Mutations in a nanobody directed at a nuclear transport factor 2 family protein

The target is a nuclear transport factor 2 family protein from Sphingomonadales.

Target sequence: MSEATEVLADLYGAFAAGDGERLGALLGNTHWVEASGGPYGGTYRGFGEVAANVFGPIGNDVGDFSAKPDSIAPVGDDAALALGFYRGTTANGPIEIRFAHLAHVADGAIVRFEQFTDTHQWQQATAS

Starting nanobody, numbered sequentially like the target: EVQLVESGGGLVQAGGSLRLSCVASGITKLSYTMAWYRQPPGNERDWVATIIWKFTTYADSVKGRFTVSRDNAKNTLYLQMNSLEPEDTATYYCWDDVRGIWGQGTLVTVSS

Co-folded model of the target and the binder:
């Protein structure tokens, strides 16, 4: 596996474990793009902003939330693409929403992360 | 009105443990970002720990000794403080980062 695929896999492991210290190391200088048509859409810099604007709100809105890749493949020399599903339960019922995550890696950290997902399903799931 | 009320403070010997609670009232759900701060006598209020959903971060001075947690069913934020040192003596405050409100504070005194 490439360094980029290993670093991206490490992100999912740290996220699942709730390991804030490891997430902080991985995302400390990241440029994180959450899909703009979704409920958490925006561009966020560093772990603090990502946690406050993406992870926290998702945890609030989605019970038993998981983001699990079914594949991670290298993209060129310094990036990786993960494909998977978001799962959990919202006030509007269970979700199973496809994602693609493109991560660029430098020096063992994620310097850019971009989410591609079905923003319509996300908007329906989080509608009040 | 939303209020945060801390409890569990008191006098404890060095090396001891205390568990602080912060109960939120006037809301149905704790904010996803909550924190603990402390103000030592005669000093500024210092950050101690933050919890965002399930993710926790800690000031270097308390890492490994303090654990922040939450119980959303009880609208309660906790701070478990182990291996207490005299330097941990302070008034501890709960902070709701989303709503921008402070609790009343609870005094912790660690004797040598």
């Amino acid at each position: 596996m490439s360094e980029a695929t290993e670093v991206l896999a490490d992100l999912y492991g740290a996220f699942a474990a709730g390991d804030g210290e490891r997430l902080g190391a991985l995302l400390g200088n990241t440029h994180w793009v959450e899909a703009s048509g979704g409920p958490y859409g925006g561009t966020y810099r560093g772990f603090g902003e990502v946690a406050a604007n993406v992870f926290g709100p998702i945890g609030n809105d989605v019970g038993d939330f998981s983001a699990k890749p079914d594949s991670i493949a290298p993209v060129g020399d310094d990036a990786a693409l993960a494909l998977g599903f978001y799962r959990g339960t919202t006030a509007n019922g269970p979700i199973e929403i496809r994602f693609a995550h493109l991560a660029h890696v430098a020096d063992g950290a994620i310097v850019r992360f971009e989410q591609f997902t079905d923003t319509h399903q996300w908007q329906q799931a989080t509608a009040s | 009105e939303v209020q945060l009320v801390e409890s569990g403070g008191g006098l404890v010997q060095a090396g001891g443990s205390l568990r602080l609670s912060c109960v939120a009232s006037g809301i149905t759900k704790l904010s996803y970002t909550m924190a603990w701060y402390r103000q030592p006598p005669g000093n500024e209020r210092d950050w101690v720990a933050t919890i965002i959903w399930k993710f926790t971060t800690y000031a270097d001075s308390v890492k490994g000794r303090f654990t922040v947690s939450r119980d959303n069913a009880k609208n309660t934020l906790y701070l478990q403080m182990n291996s207490l040192e005299p330097e941990d003596t302070a008034t501890y405050y709960c902070w709701d980062d989303v709503r921008g409100i402070w609790g009343q504070g609870t005094l912790v005194t660690v004797s040598s």

All structures described here, and all gains, losses and neutral effects, are computed rather than measured.

1. Relative to the starting design, T56V is predicted to favor complex formation. In the binder's CDR2 loop, threonine only grazes target G20, whereas valine brushes both G20 and E21. Exchanging a hydroxyl for a methyl group may suit the edge of this helix, although such light contacts explain little. T56V is carried forward.

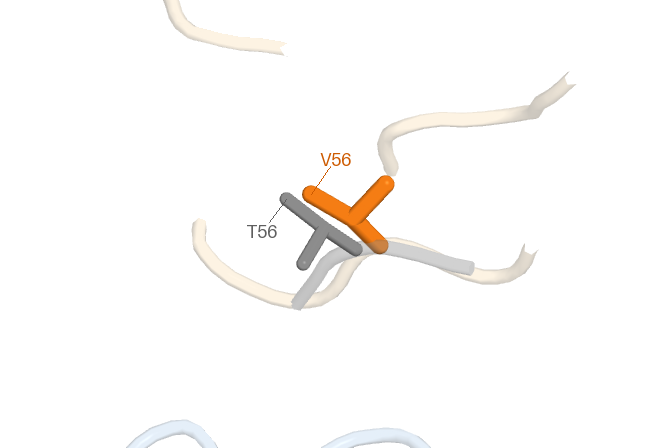
Close-up of T56V, with the old side chain gray and the new one orange; target residues, blue in other views, are too distant to be drawn. Throughout, dashed lines are the polar contacts of just the one model drawn; some don't hold up in repeat predictions, and the text doesn't count them.

2. The bottom line on K54P is much poorer predicted binding. The CDR2 lysine hydrogen-bonds to the backbone of target F15 and A16 and rests against G18, but the mutant cannot be placed reliably on the target. Proline has no hydrogen-bond donor and restricts the backbone, and either property could account for the loss. K54 stays.

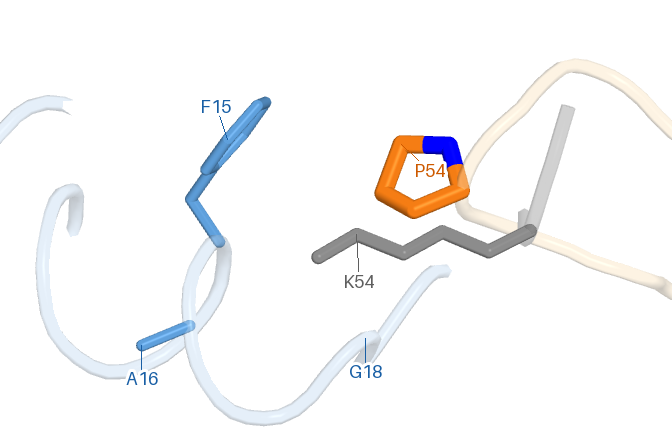
K54P with target F15, A16 and G18.

3. Note that T57F is expected to leave the complex about as stable as before. The CDR2 threonine only skims target E21 and F47. Phenylalanine lies against target F47 and A51, and binder F55 also gains contact with F47. The added nonpolar contact apparently brings no net benefit, and the mutation is not kept.

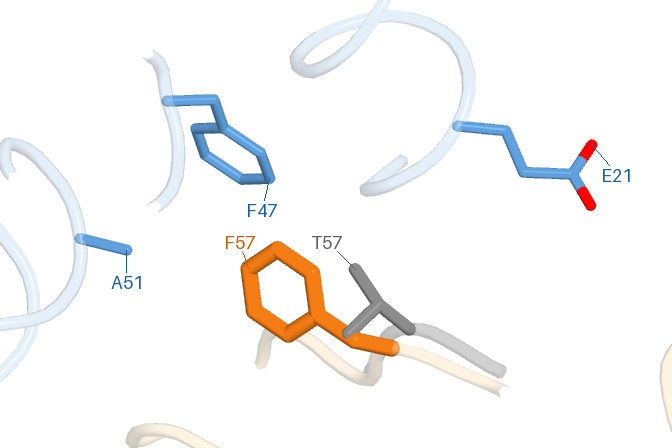
T57F with target E21, F47 and A51.

4. The F55Y change is predicted to hurt binding severely. Binder F55, in CDR2, nestles among target F15, G18, G20, L23 and the target's own F55. With tyrosine, no dependable bound arrangement emerges. A plausible reason is that this largely nonpolar patch has neither room nor a partner for the added hydroxyl. Phenylalanine is retained.

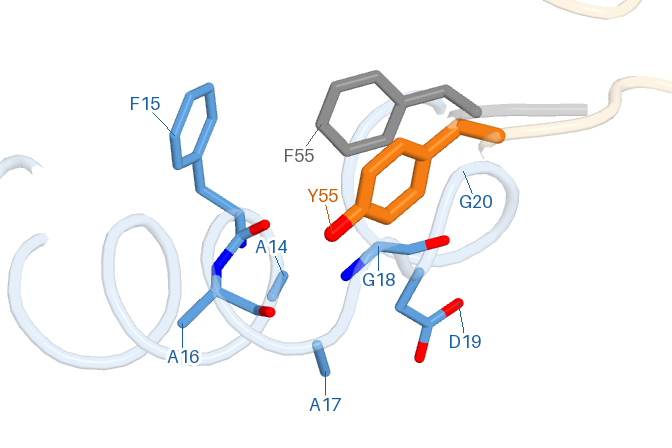
F55Y laid onto the earlier design's pose, with target residues A14 through G20.

5. Applied to the best design so far, T33N favors binding in the prediction. Threonine at this CDR1 position has no persistent target contact, while asparagine just reaches A52 on a target helix. Binder K29 meanwhile loses its hydrogen bond to the backbone of target N60, so the contacts do not readily explain the gain. T33N joins T56V.

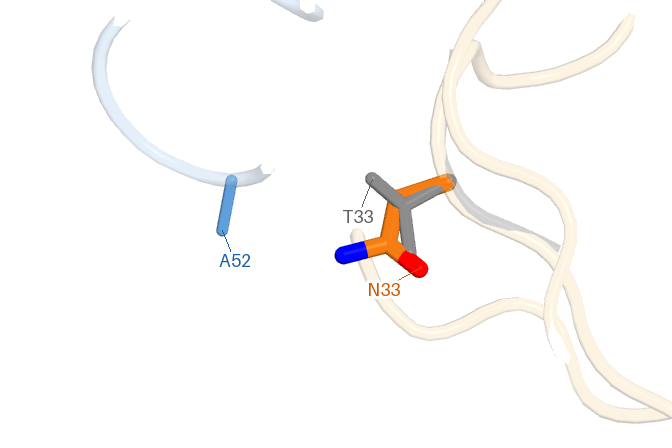
T33N with target A52.

6. Carrying F55W, the binder is expected to attach far less firmly. Phenylalanine fits against target F15, G18, L23 and F55, whereas the tryptophan mutant has no well-defined position on the target. Together with the tyrosine result, this suggests that an aromatic ring is not enough and that its size and polarity matter. F55W is discarded.

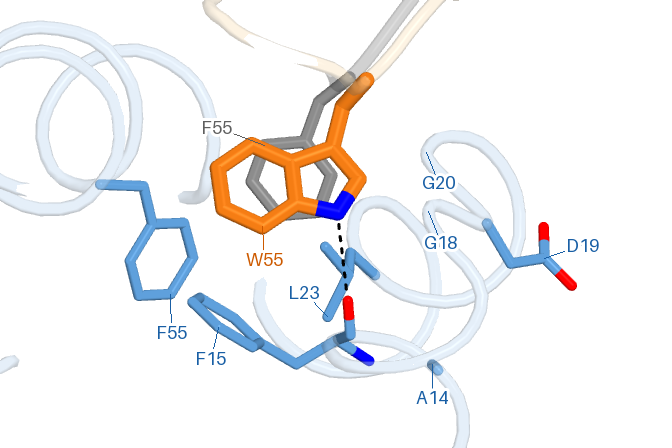
Binder F55W with target residues including F15, G18, L23 and F55.

7. Relative to the best design so far, I52V, F55M and T57I together are predicted to disfavor complex formation strongly. All lie in CDR2. Valine keeps isoleucine's contact with target A51 but gives up A52, methionine meets the same target residues as phenylalanine, and I57 adds target G20 to the contact with F47. Elsewhere, binder W53 parts from target F55 and binder K54 loses its hydrogen bond to the F15 backbone, although binder K29 regains its bond to the N60 backbone. The loop may sit less snugly, but no single mutation can be blamed. None is kept.

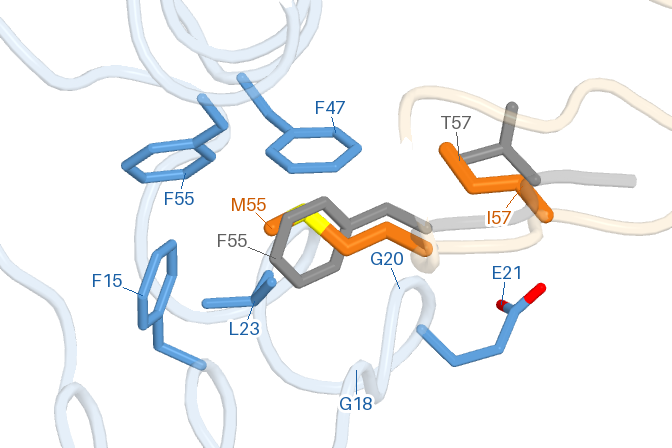
Binder F55M and T57I with target residues including F15, G20, L23, F47 and F55.

8. For K54R, the bottom line is poorer predicted binding. Lysine hydrogen-bonds to the backbone of target F15 and leans on G18. Arginine bonds to the backbone of both F15 and A16 but loses the G18 contact. The fit of lysine against this target loop may therefore matter more than additional hydrogen bonding. K54 remains.

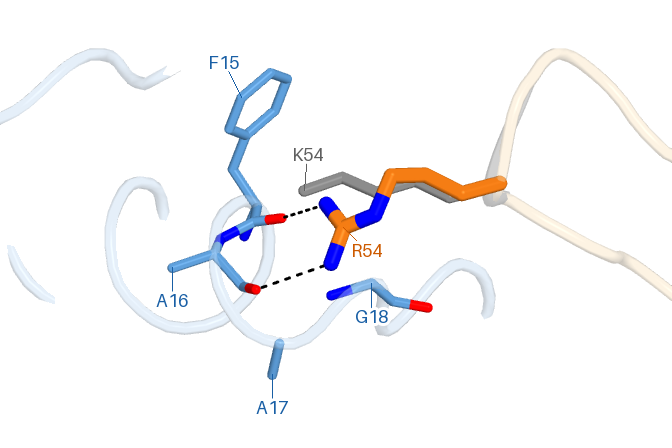
K54R with target F15, A16, A17 and G18.

9. K29R is expected to leave the strength of the complex essentially unchanged. The CDR1 lysine hydrogen-bonds to target N60, and arginine preserves that interaction while also reaching the backbone of the same residue. Both side chains are long, flexible donors, and the extra bond may merely replace one with water. This mutant is not adopted.

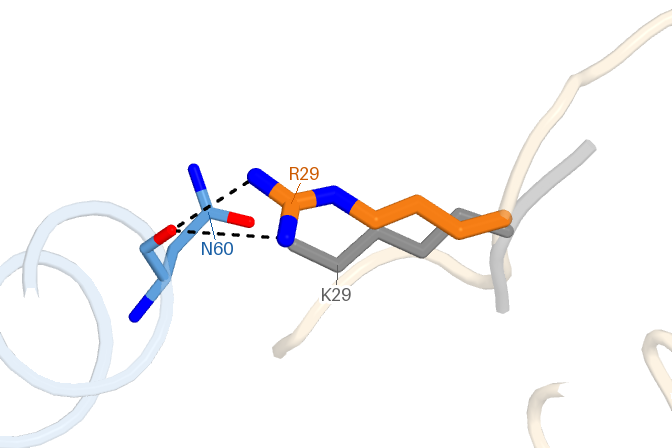
K29R with target N60.

10. The W53L change greatly hurts computed binding. The CDR2 tryptophan spans target F15, F55, G59 and F65, and the leucine mutant finds no convincing placement. Leucine is also hydrophobic, so the loss suggests that this cluster of phenylalanines calls for the broad, flat surface of the indole ring. W53 is retained.

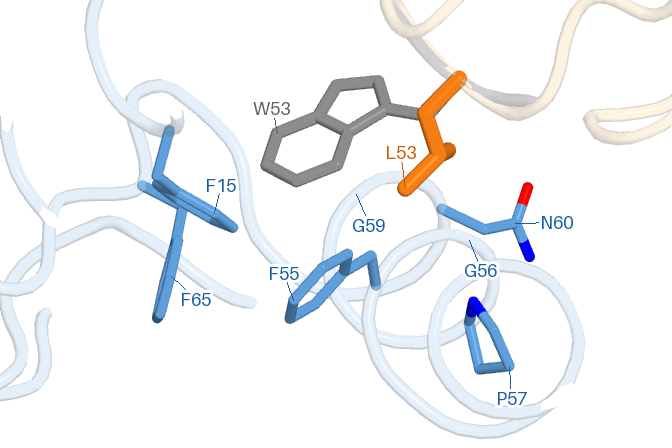
W53L laid onto the earlier design's pose, with target residues including F15, F55, G59 and F65.

11. Applied to the best design so far, the combination of K29R, Y32W and F55H strongly disfavors predicted binding. Beforehand, binder K29 hydrogen-bonds to target N60, Y32 of CDR1 lies along target G56, P57 and N60, and binder F55 occupies its nonpolar patch. The mutant's contacts cannot be assigned with confidence. K29R alone is neutral, and the other substitutions at position 55 make the polar histidine a suspect, but the bulkier W32 may also contribute. The combination is dropped.

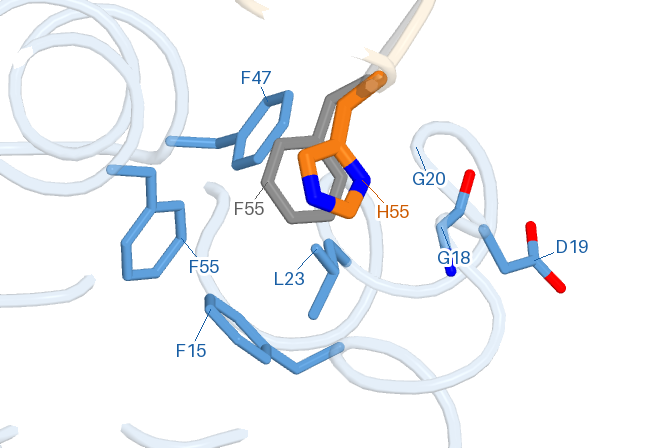
Binder F55H laid onto the earlier design's pose, with target residues including F15, G18, L23 and F55.

12. The bottom line on Y32N is much poorer modelled binding. Tyrosine covers target G56, P57 and N60. Asparagine instead hydrogen-bonds to the G56 backbone and to N60, while binder K29 loses its own bond to N60. Glycine and proline leave a helix surface on which a ring can lie closely, and polar bonds seem a poor substitute for that fit. Y32 stays.

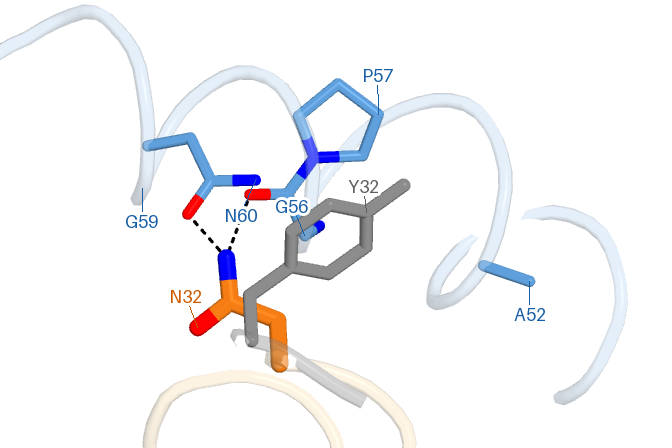
Y32N with target A52, G56, P57, G59 and N60.

13. Note that Y32Q, N33D and T57E together are expected to weaken the complex greatly. The mutations replace the ring lying on target G56, P57 and N60, the asparagine near target A52, and the threonine against target F47. No reliable binding geometry results. Losing the ring and placing carboxylates beside nonpolar residues could both be costly, but their effects cannot be separated. None is carried forward.

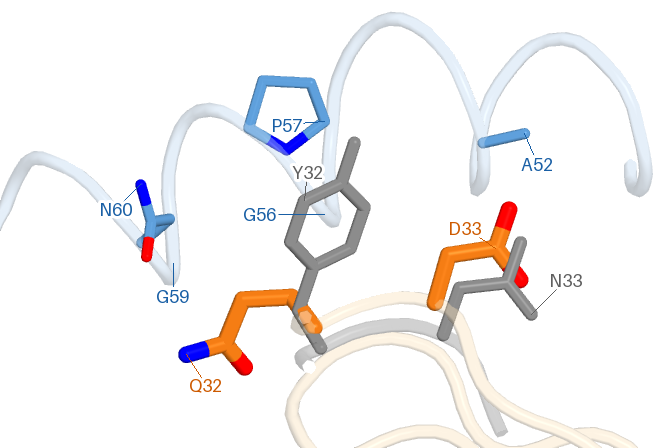
Y32Q and N33D with target A52, G56, P57, G59 and N60.

14. The Y32F change is roughly neutral for predicted binding. Phenylalanine covers target G56, P57 and N60 just as tyrosine does, although binder T57 loses contact with target F47. Set beside Y32N, this suggests that the ring does the work at position 32 and the hydroxyl is dispensable. The best design so far keeps tyrosine.

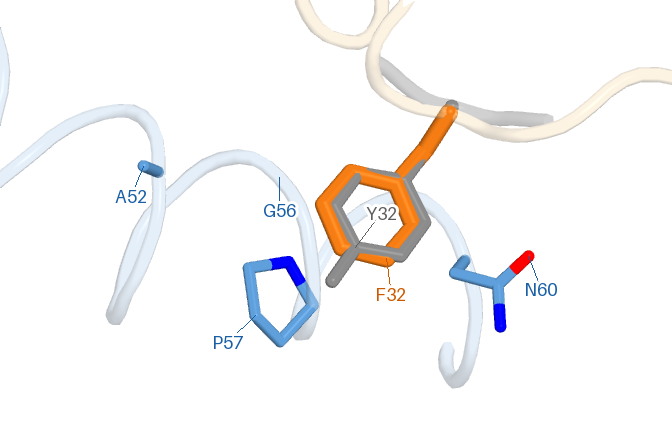
Y32F with target A52, G56, P57 and N60.

15. Applied together to the best design so far, K29R, M34L and G100K favor computed binding. The hydrogen bond from binder K29 to target N60 gives way to a glancing contact from arginine. Neither position 34 in CDR1 nor position 100 in CDR3 touches the target consistently, before or after. The contacts thus leave the gain unexplained, although an indirect effect on loop shape is possible. All three mutations are carried forward.

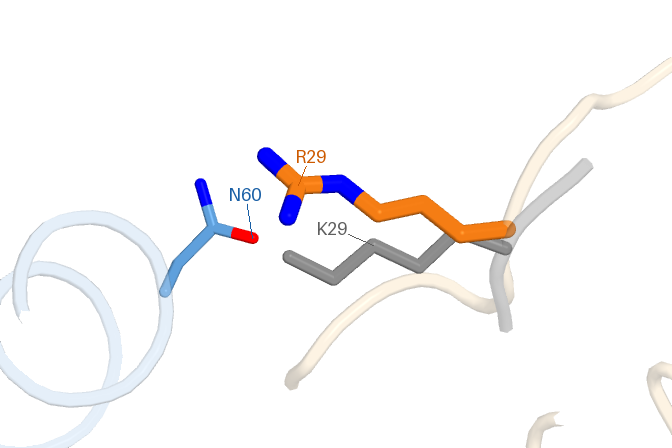
K29R in the triple mutant, with target N60.

16. Carrying N33T, the binder is predicted to attach far less firmly. The return to threonine removes the light contact with target A52, and a salt bridge between binder framework residue K63 and target E21 also disappears. The direction agrees with mutant 5. So large an effect from so marginal a contact suggests that asparagine helps to set the shape of CDR1 or the binder's orientation. N33 is retained.

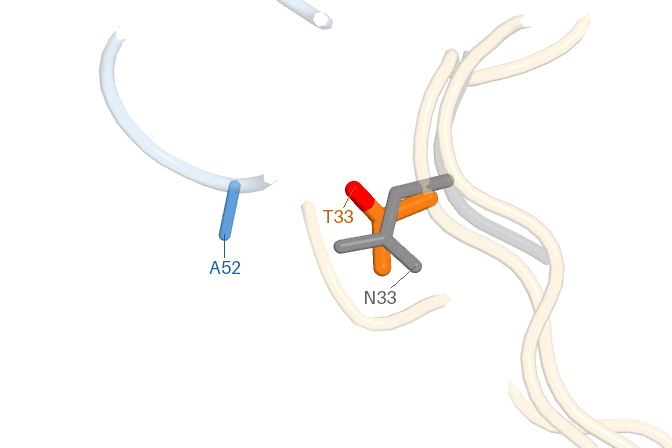
N33T with target A52.

17. Relative to the best design so far, I52F, K54R and T57K together are predicted to disfavor complex formation strongly. In the parent, I52 rests on target A51 and A52, K54 engages target F15, A16 and G18, and T57 meets target F47. The mutant's placement is uncertain. K54R is already unfavorable alone, and crowding by F52 or a charge beside target F47 may add to the loss. The mutant is set aside.

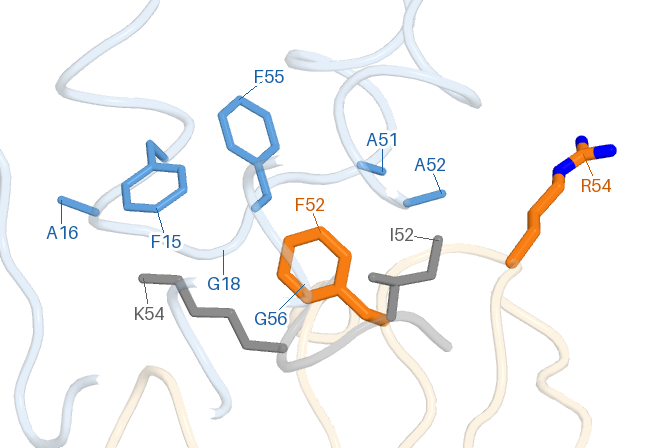
I52F and K54R with target residues including F15, A16, G18, A51 and A52.

The best design overall is mutant 15, which carries K29R, T33N, M34L, T56V and G100K. Its predicted binding is far better than that of the starting design, and its interface is modelled with moderate confidence.

Final sequence: EVQLVESGGGLVQAGGSLRLSCVASGITRLSYNLAWYRQPPGNERDWVATIIWKFVTYADSVKGRFTVSRDNAKNTLYLQMNSLEPEDTATYYCWDDVRKIWGQGTLVTVSS

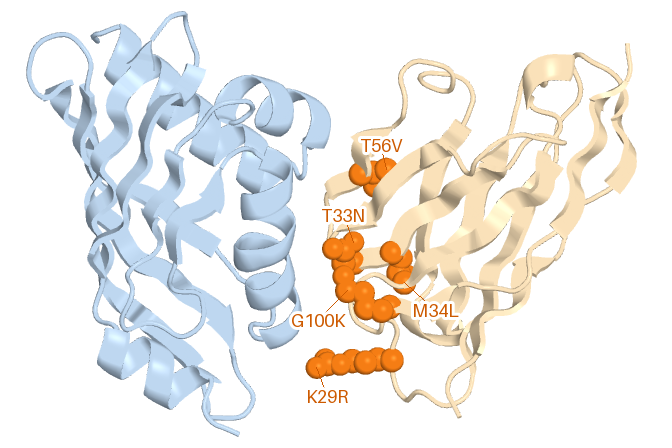
The whole final complex, with the target pale blue, the binder pale orange and the side chains that differ from the start as orange spheres.

The predictions favor an interface built around CDR2 and supported by CDR1. Binder W53 supplies a broad aromatic face for target F15, F55, G59 and F65, and binder F55 supplies a plain phenyl ring for the adjoining patch around target G18 and L23. Between them, lysine is preferred at position 54, where it both hydrogen-bonds to the target backbone and contacts G18. Binder position 32 calls for a ring, tyrosine or phenylalanine, over target G56, P57 and N60. Binder I52 covers target A51 and A52, and binder K63 pairs with target E21, although neither is tested alone.

At the binder's margins, the predictions favor asparagine at 33 and valine at 56, and they tolerate lysine or arginine at 29 and threonine or phenylalanine at 57. L34 and K100 are supported only as a set with R29. The changes to avoid are a smaller aliphatic residue at 53, proline or arginine at 54, a larger or more polar ring at 55, a small polar residue at 32 and threonine at 33. On this target, preserving the fit of the aromatic side chains appears to matter more for predicted binding than adding hydrogen bonds.